Engineer: This site has an aspartate set in a strand among aromatic residues. It belongs to the Arabidopsis peptidyl-prolyl cis-trans isomerase FKBP15-3, and the binder is a nanobody, numbered sequentially along its chain.

Target: MSPSESAKKNEKISEEATVESKAFSISVEKQTPDLDGLIVEELCMGNPNGKKAEPGKRVSVHYTGKLQGNGKIFDSTVGKSRYKFRLDAGKVIKGLDVGLNGMLVGGKRKLTIPPEMGYGAEGAGSIPPDSWLVFDVELLNVK

Starting nanobody: QVQLQESGGGLVQAGGSLRLSCAASGNTYALYSAGWYRQAPGKEREFVAAIGIVAGPQYADSVKGRFTISRDNAKNTVYLQMNSLKPEDTAVYYCASVANEYWGQGTQVTVSS

Analyst: That aspartate is the target's D75, and the binder starts out hydrogen bonding to it through S33 and the backbone of I53 and V54. All structures and binding effects here are computed, with no experimental measurements behind them.

Engineer: How does V54I+Q58N fare? In the binder's CDR2, V54 packs against the target's Y63, V92 and F135, and Q58 against its Y83.

Analyst: The pair is predicted to destabilize the complex severely. The model finds no dependable placement for this mutant. One side chain grows while the other shortens, and their effects can't be separated here.

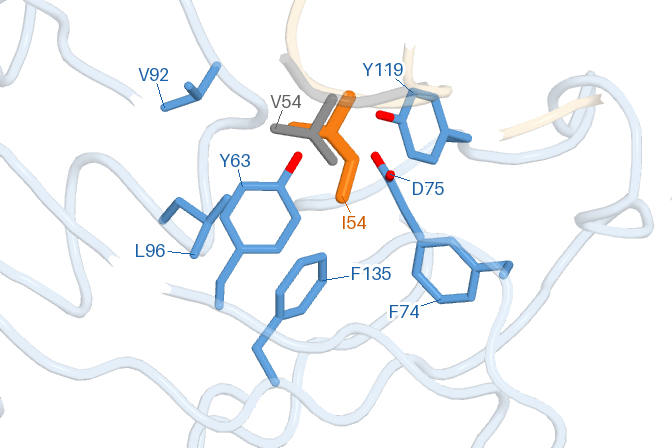
V54I near the target's Y63, V92 and F135, with the old side chain gray, the new one orange and target residues blue. Dashes in these pictures mark polar contacts in a single prediction; the text counts only contacts that most of the models share.

Engineer: What about S33G+V54A? S33, in CDR1, hydrogen bonds to the target's D75, and V54 fills the hydrophobic pocket by Y63.

Analyst: It is far inferior by the score, with no reliable pose. Losing a hydroxyl and losing pocket filling could each be costly, but either may dominate.

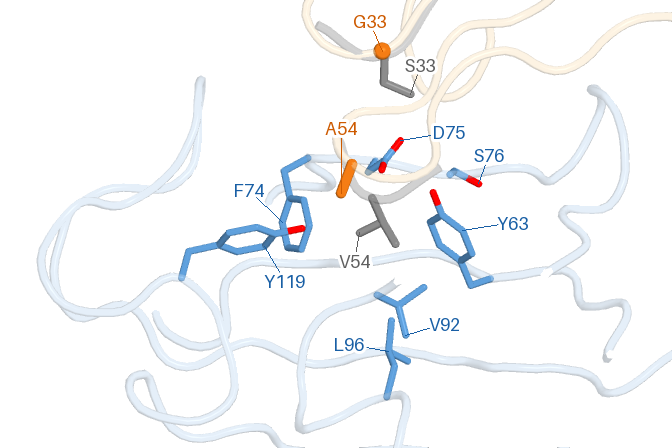
S33G+V54A laid onto the earlier design's pose, near the target's Y63, D75 and V92.

Engineer: And A99G, in CDR3, where alanine rests on the target's I73?

Analyst: The mutant is much less likely to bind, by the model, and its position is uncertain. Glycine removes the methyl group and frees the backbone, which may loosen the loop.

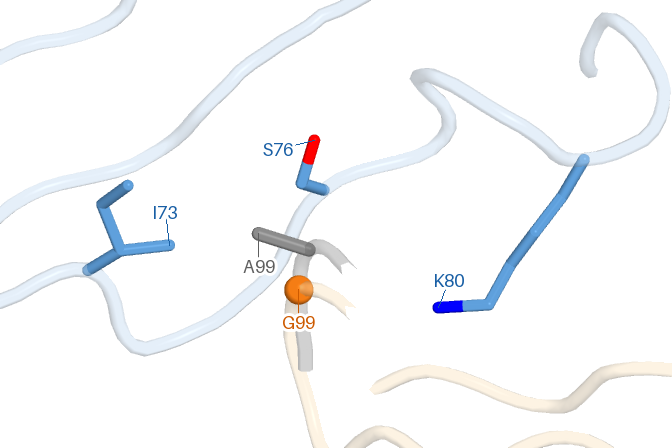
A99G beside the target's I73, S76 and K80.

Engineer: What does A99D do at that same contact with I73?

Analyst: It is predicted to stabilize the complex and becomes the incumbent. D99 still touches I73, and the binder's Y59 gains a backbone hydrogen bond to the target's S81. The binder also gives up Y37's bond to G79, Q58's packing on Y83 and V98's on I73. The nearby target lysines may favor a negative charge, though D99 shows no salt bridge.

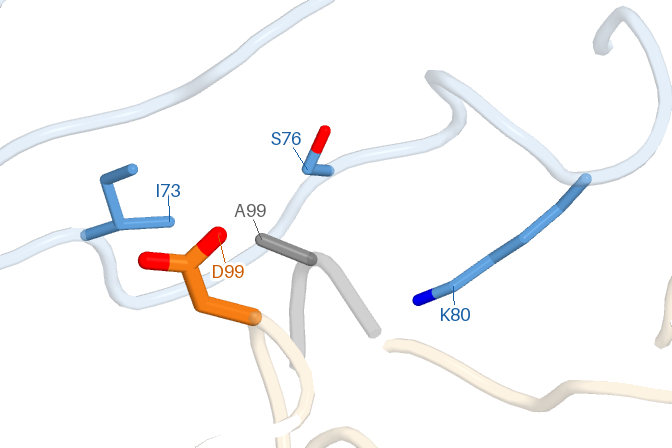
A99D with the target's I73, S76 and K80.

Engineer: With D99 in place, how about Y32K? This CDR1 tyrosine lies against the target's G125.

Analyst: By the score it is far inferior, and no convincing complex forms. A flexible, positive side chain may be a poor substitute for a ring lying on an exposed loop backbone.

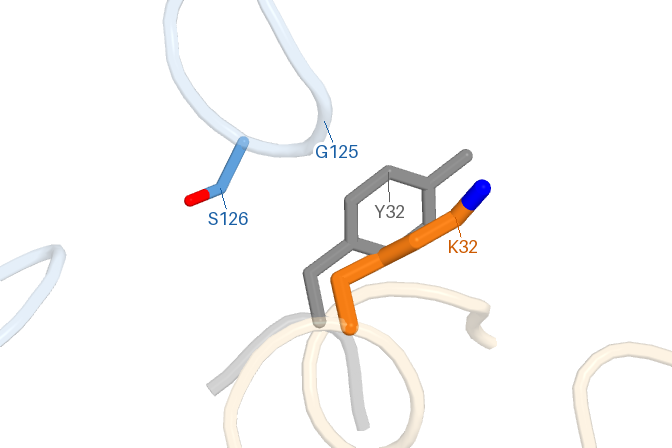
Y32K laid onto the earlier design's pose, by the target's G125 and S126.

Engineer: Take Q58Y+D99M. In the incumbent, Q58 hydrogen bonds to the backbone of the target's S81, and D99 touches I73.

Analyst: Together they are predicted to destabilize the complex greatly, leaving no trustworthy pose. Both add bulk, and the amide and the charge go at once, so neither can be singled out.

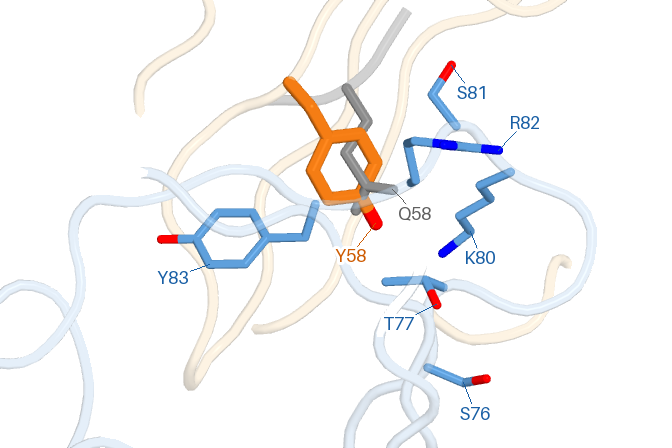
Q58Y near the target's S81, R82 and Y83.

Engineer: What about V54I alone, where valine meets the target's Y63, V92 and F135?

Analyst: This mutant is more likely to bind, by the model, and takes over as incumbent. I54 keeps those partners and the backbone bond to D75, while its neighbor I53 loses touch with the target's Y119 and I127. The extra carbon probably fills the pocket better. That casts suspicion on Q58N in the earlier pair, although that mutant also lacked D99.

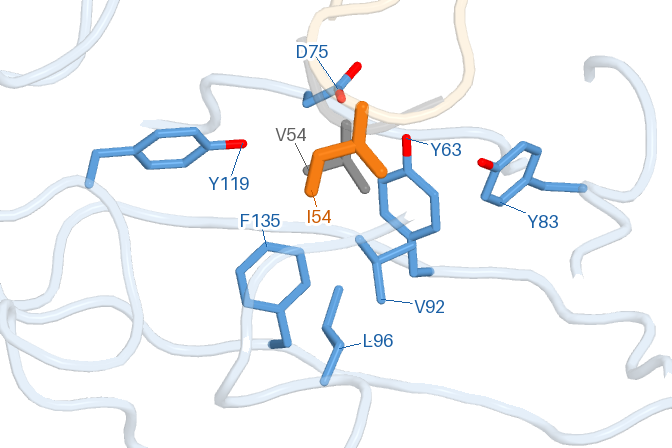
V54I among the target's Y63, D75, V92 and F135.

Engineer: The incumbent now carries D99 and I54. What happens with D99G, at the I73 contact?

Analyst: A large destabilization of the complex is predicted, with no settled pose. As before, glycine leaves nothing to rest on I73 and may make CDR3 too mobile.

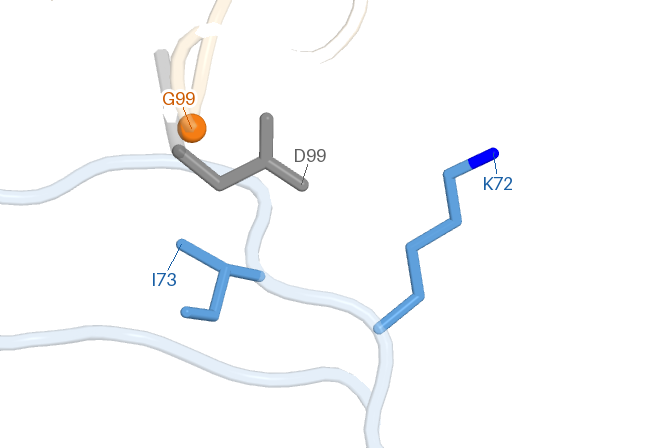
D99G next to the target's K72 and I73.

Engineer: And D99N, which offers I73 nearly the same shape?

Analyst: It is far inferior by the score, and the model can't place it reliably. That suggests the charge matters, perhaps because the target's K72 and K80 are close. Charge can't be the whole story, since neutral alanine supported a pose in the starting design.

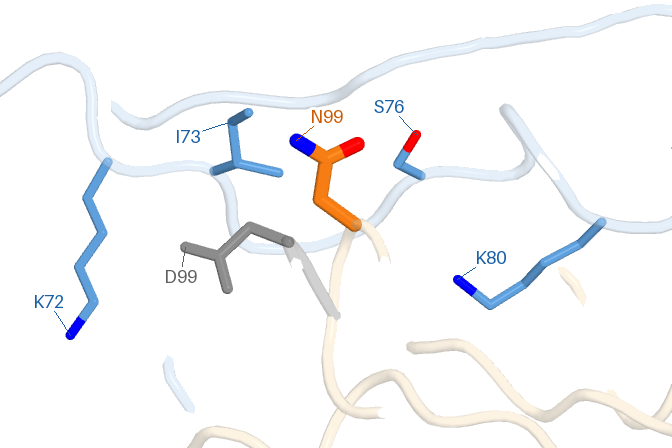
D99N with the target's K72, I73 and K80.

Engineer: How does Y32K+I54F do? Y32 lies on the target's G125, and I54 occupies the pocket by Y63, V92 and F135.

Analyst: The model makes it much less likely to bind and gives no firm pose. Phenylalanine might crowd the pocket, but Y32K was already very costly alone, so this says little about the ring.

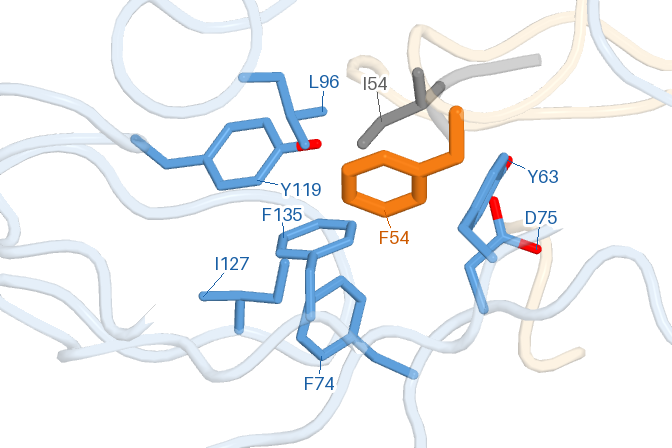
I54F among the target's Y63, F74, L96 and F135.

Engineer: What about Y32N, a small polar group where the tyrosine meets G125?

Analyst: It is predicted to destabilize the complex substantially. N32 hydrogen bonds to the target's S126 but no longer packs on G125. The binder's I53 also loses its packing on D75, and Q58 its bond to S81. The new bond apparently doesn't repay those losses.

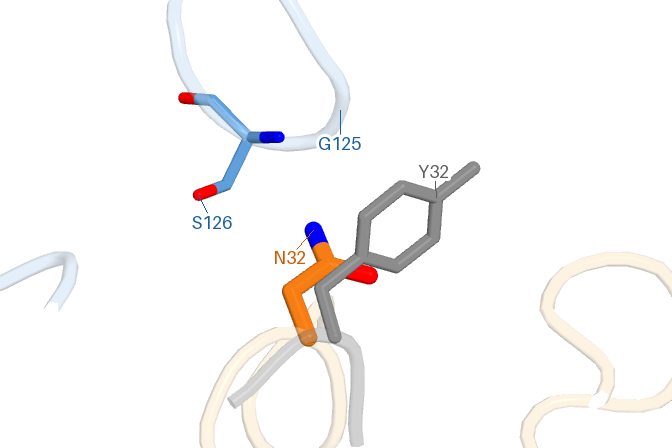
Y32N by the target's G125 and S126.

Engineer: Consider I53F in CDR2. I53 packs on the target's F74 and D75, and its backbone bonds to D75.

Analyst: This one is far inferior by the score, with no credible pose. A rigid ring may not fit without displacing the backbone that holds D75.

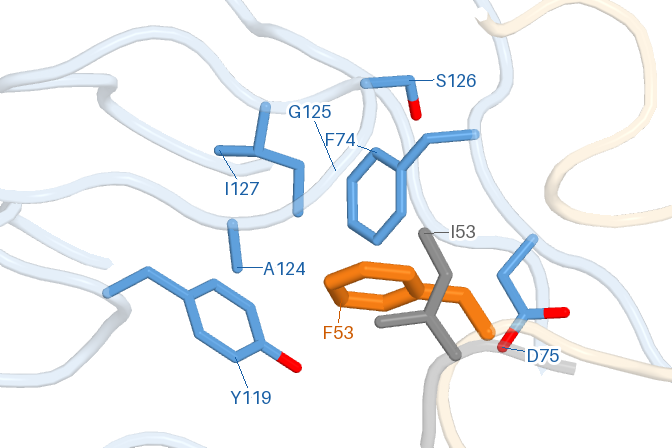
I53F near the target's F74, D75, Y119 and I127.

Engineer: And Y32T+I54V, changing both the contact with the target's G125 and the residue in the Y63 pocket?

Analyst: It is less likely to bind, by the model. T32 still touches G125, and V54 keeps the pocket contacts. I53 regains Y119 and I127, while Q58 loses its bond to S81. Returning to valine undoes an earlier gain, so threonine's share is unclear.

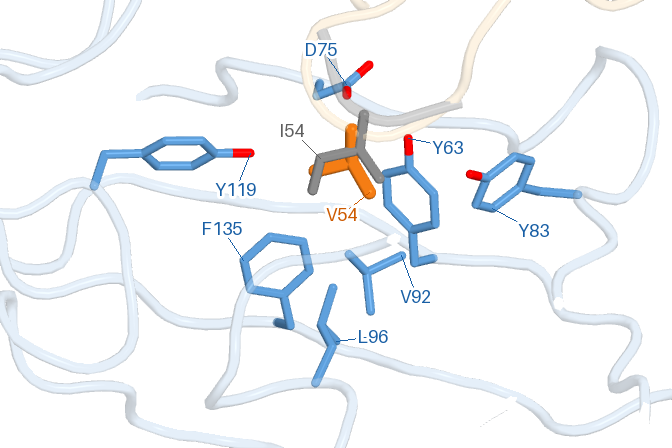
I54V among the target's Y63, V92 and F135.

Engineer: What of I54P? The isoleucine packs in that pocket and bonds to the target's D75 through its backbone.

Analyst: Proline is predicted to destabilize the complex sharply, and no dependable pose remains. It has no backbone NH to donate and it restricts the loop's shape, either of which could spoil the grip on D75.

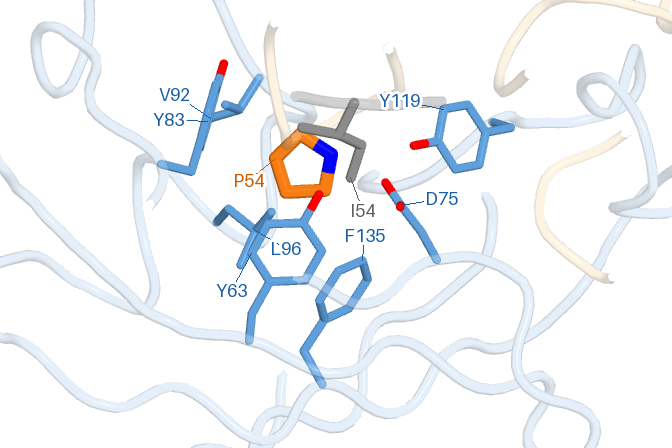
I54P near the target's Y63, D75 and V92.

Engineer: How about V98T in CDR3? In the incumbent, V98 packs on the target's I73, F74 and D75.

Analyst: The mutant is inferior by the score. T98 keeps I73 and F74 but loses D75. Swapping a methyl for a hydroxyl barely alters the shape, so this patch probably prefers a nonpolar group.

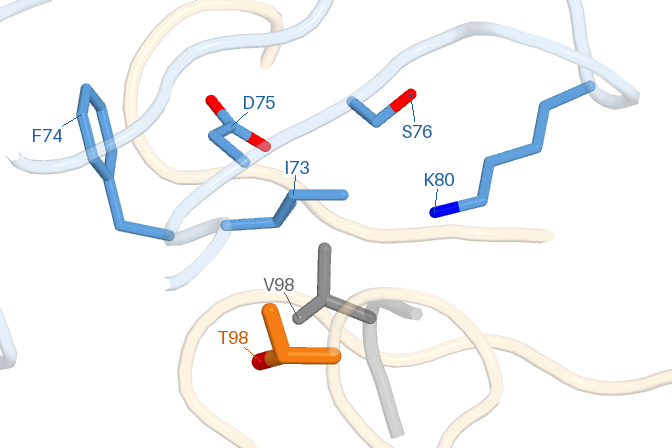
V98T against the target's I73, F74 and D75.

Engineer: Take Y32E+A34S, both in CDR1. Y32 rests on the target's G125, and A34 has no stable contact with the target.

Analyst: The pair is predicted to stabilize the complex and becomes the incumbent. E32 keeps the packing on G125 and hydrogen bonds to both the backbone and side chain of S126. S34 only grazes the target's K80, and a salt bridge from the binder's E101 to the target's K72 is lost. Glutamate seems long enough to pack and bond at once, but this pair alone can't assign the credit.

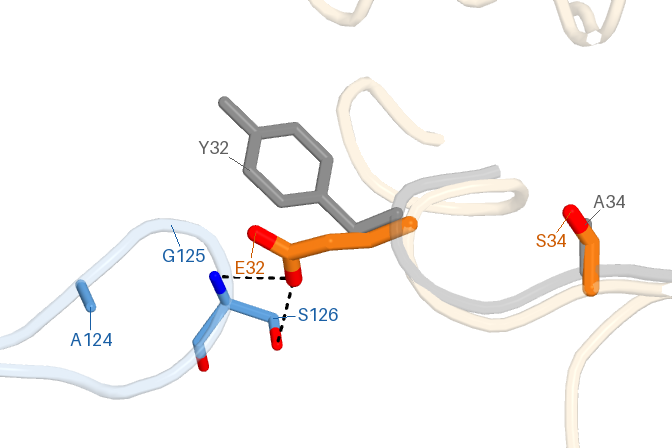
Y32E+A34S, with the target's A124, G125 and S126.

Engineer: Keeping S34, what does E32T do to those contacts with G125 and S126?

Analyst: By the model, it is less likely to bind. T32 touches G125 but makes no bonds to S126, and I53's renewed contact with Y119 doesn't compensate. So glutamate does contribute relative to threonine, probably through those bonds.

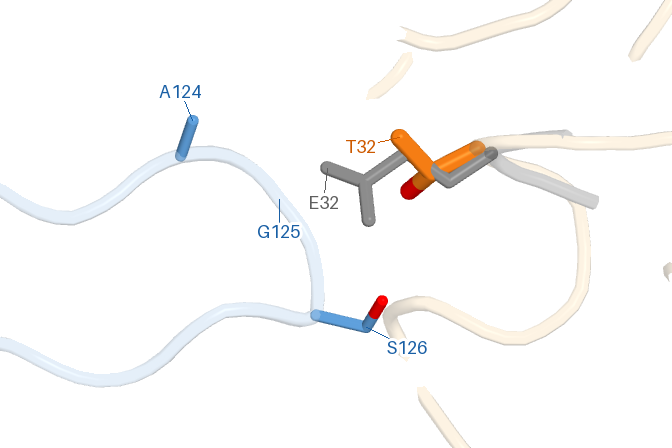
E32T beside the target's A124, G125 and S126.

Engineer: And P57T in CDR2, where proline makes no lasting contact with the target?

Analyst: It is essentially level by the score, and the incumbent stays. T57 makes no lasting contact either, which may explain the tolerance. The binder's Q58 gains a bond to the backbone of the target's R82, without evident benefit.

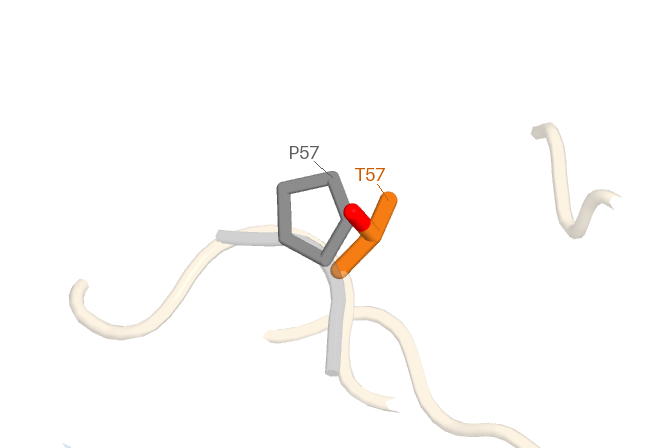
P57T, with no target residue close enough to be drawn.

Engineer: Which design comes out best overall?

Analyst: The one carrying Y32E+A34S+V54I+A99D. It is far superior to the start by the score, and the model is confident of its interface.

Final nanobody: QVQLQESGGGLVQAGGSLRLSCAASGNTYALESSGWYRQAPGKEREFVAAIGIIAGPQYADSVKGRFTISRDNAKNTVYLQMNSLKPEDTAVYYCASVDNEYWGQGTQVTVSS

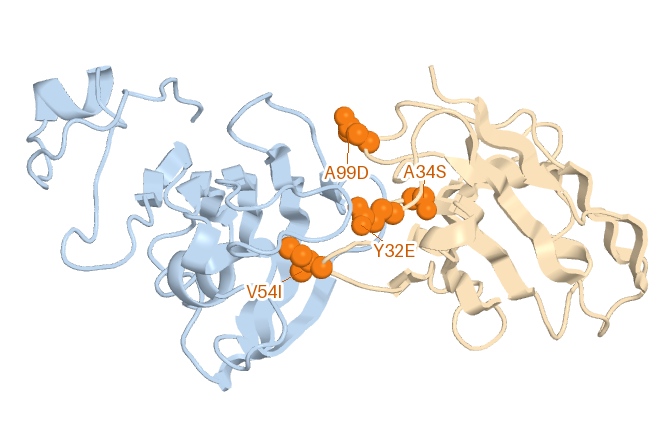
The whole final complex, with the target pale blue, the binder pale orange and the side chains that differ from the start as orange spheres.

Engineer: So what does this target want from a binder?

Analyst: The predictions favor a grip on the target's D75 from the binder's S33 and the backbone of positions 53 and 54. Isoleucine does best of the residues tried at 54, filling the pocket of Y63, V92, I93 and F135, and it is preferred to phenylalanine at 53. Around that core, the binder's A55 meets Y63 and Y83, its F47 and A50 pack on K80, and its Y59 bonds to S81.

At the target's G125 and S126, the predictions favor glutamate at binder position 32, which both packs and hydrogen bonds, tested alongside S34. Against the target's I73, they favor nonpolar valine at 98 and aspartate at 99. They argue against lysine, asparagine or threonine at 32, proline at 54, threonine at 98, and glycine or asparagine at 99. Position 57 tolerates threonine, while both replacements for Q58 fared badly, though only in pairs.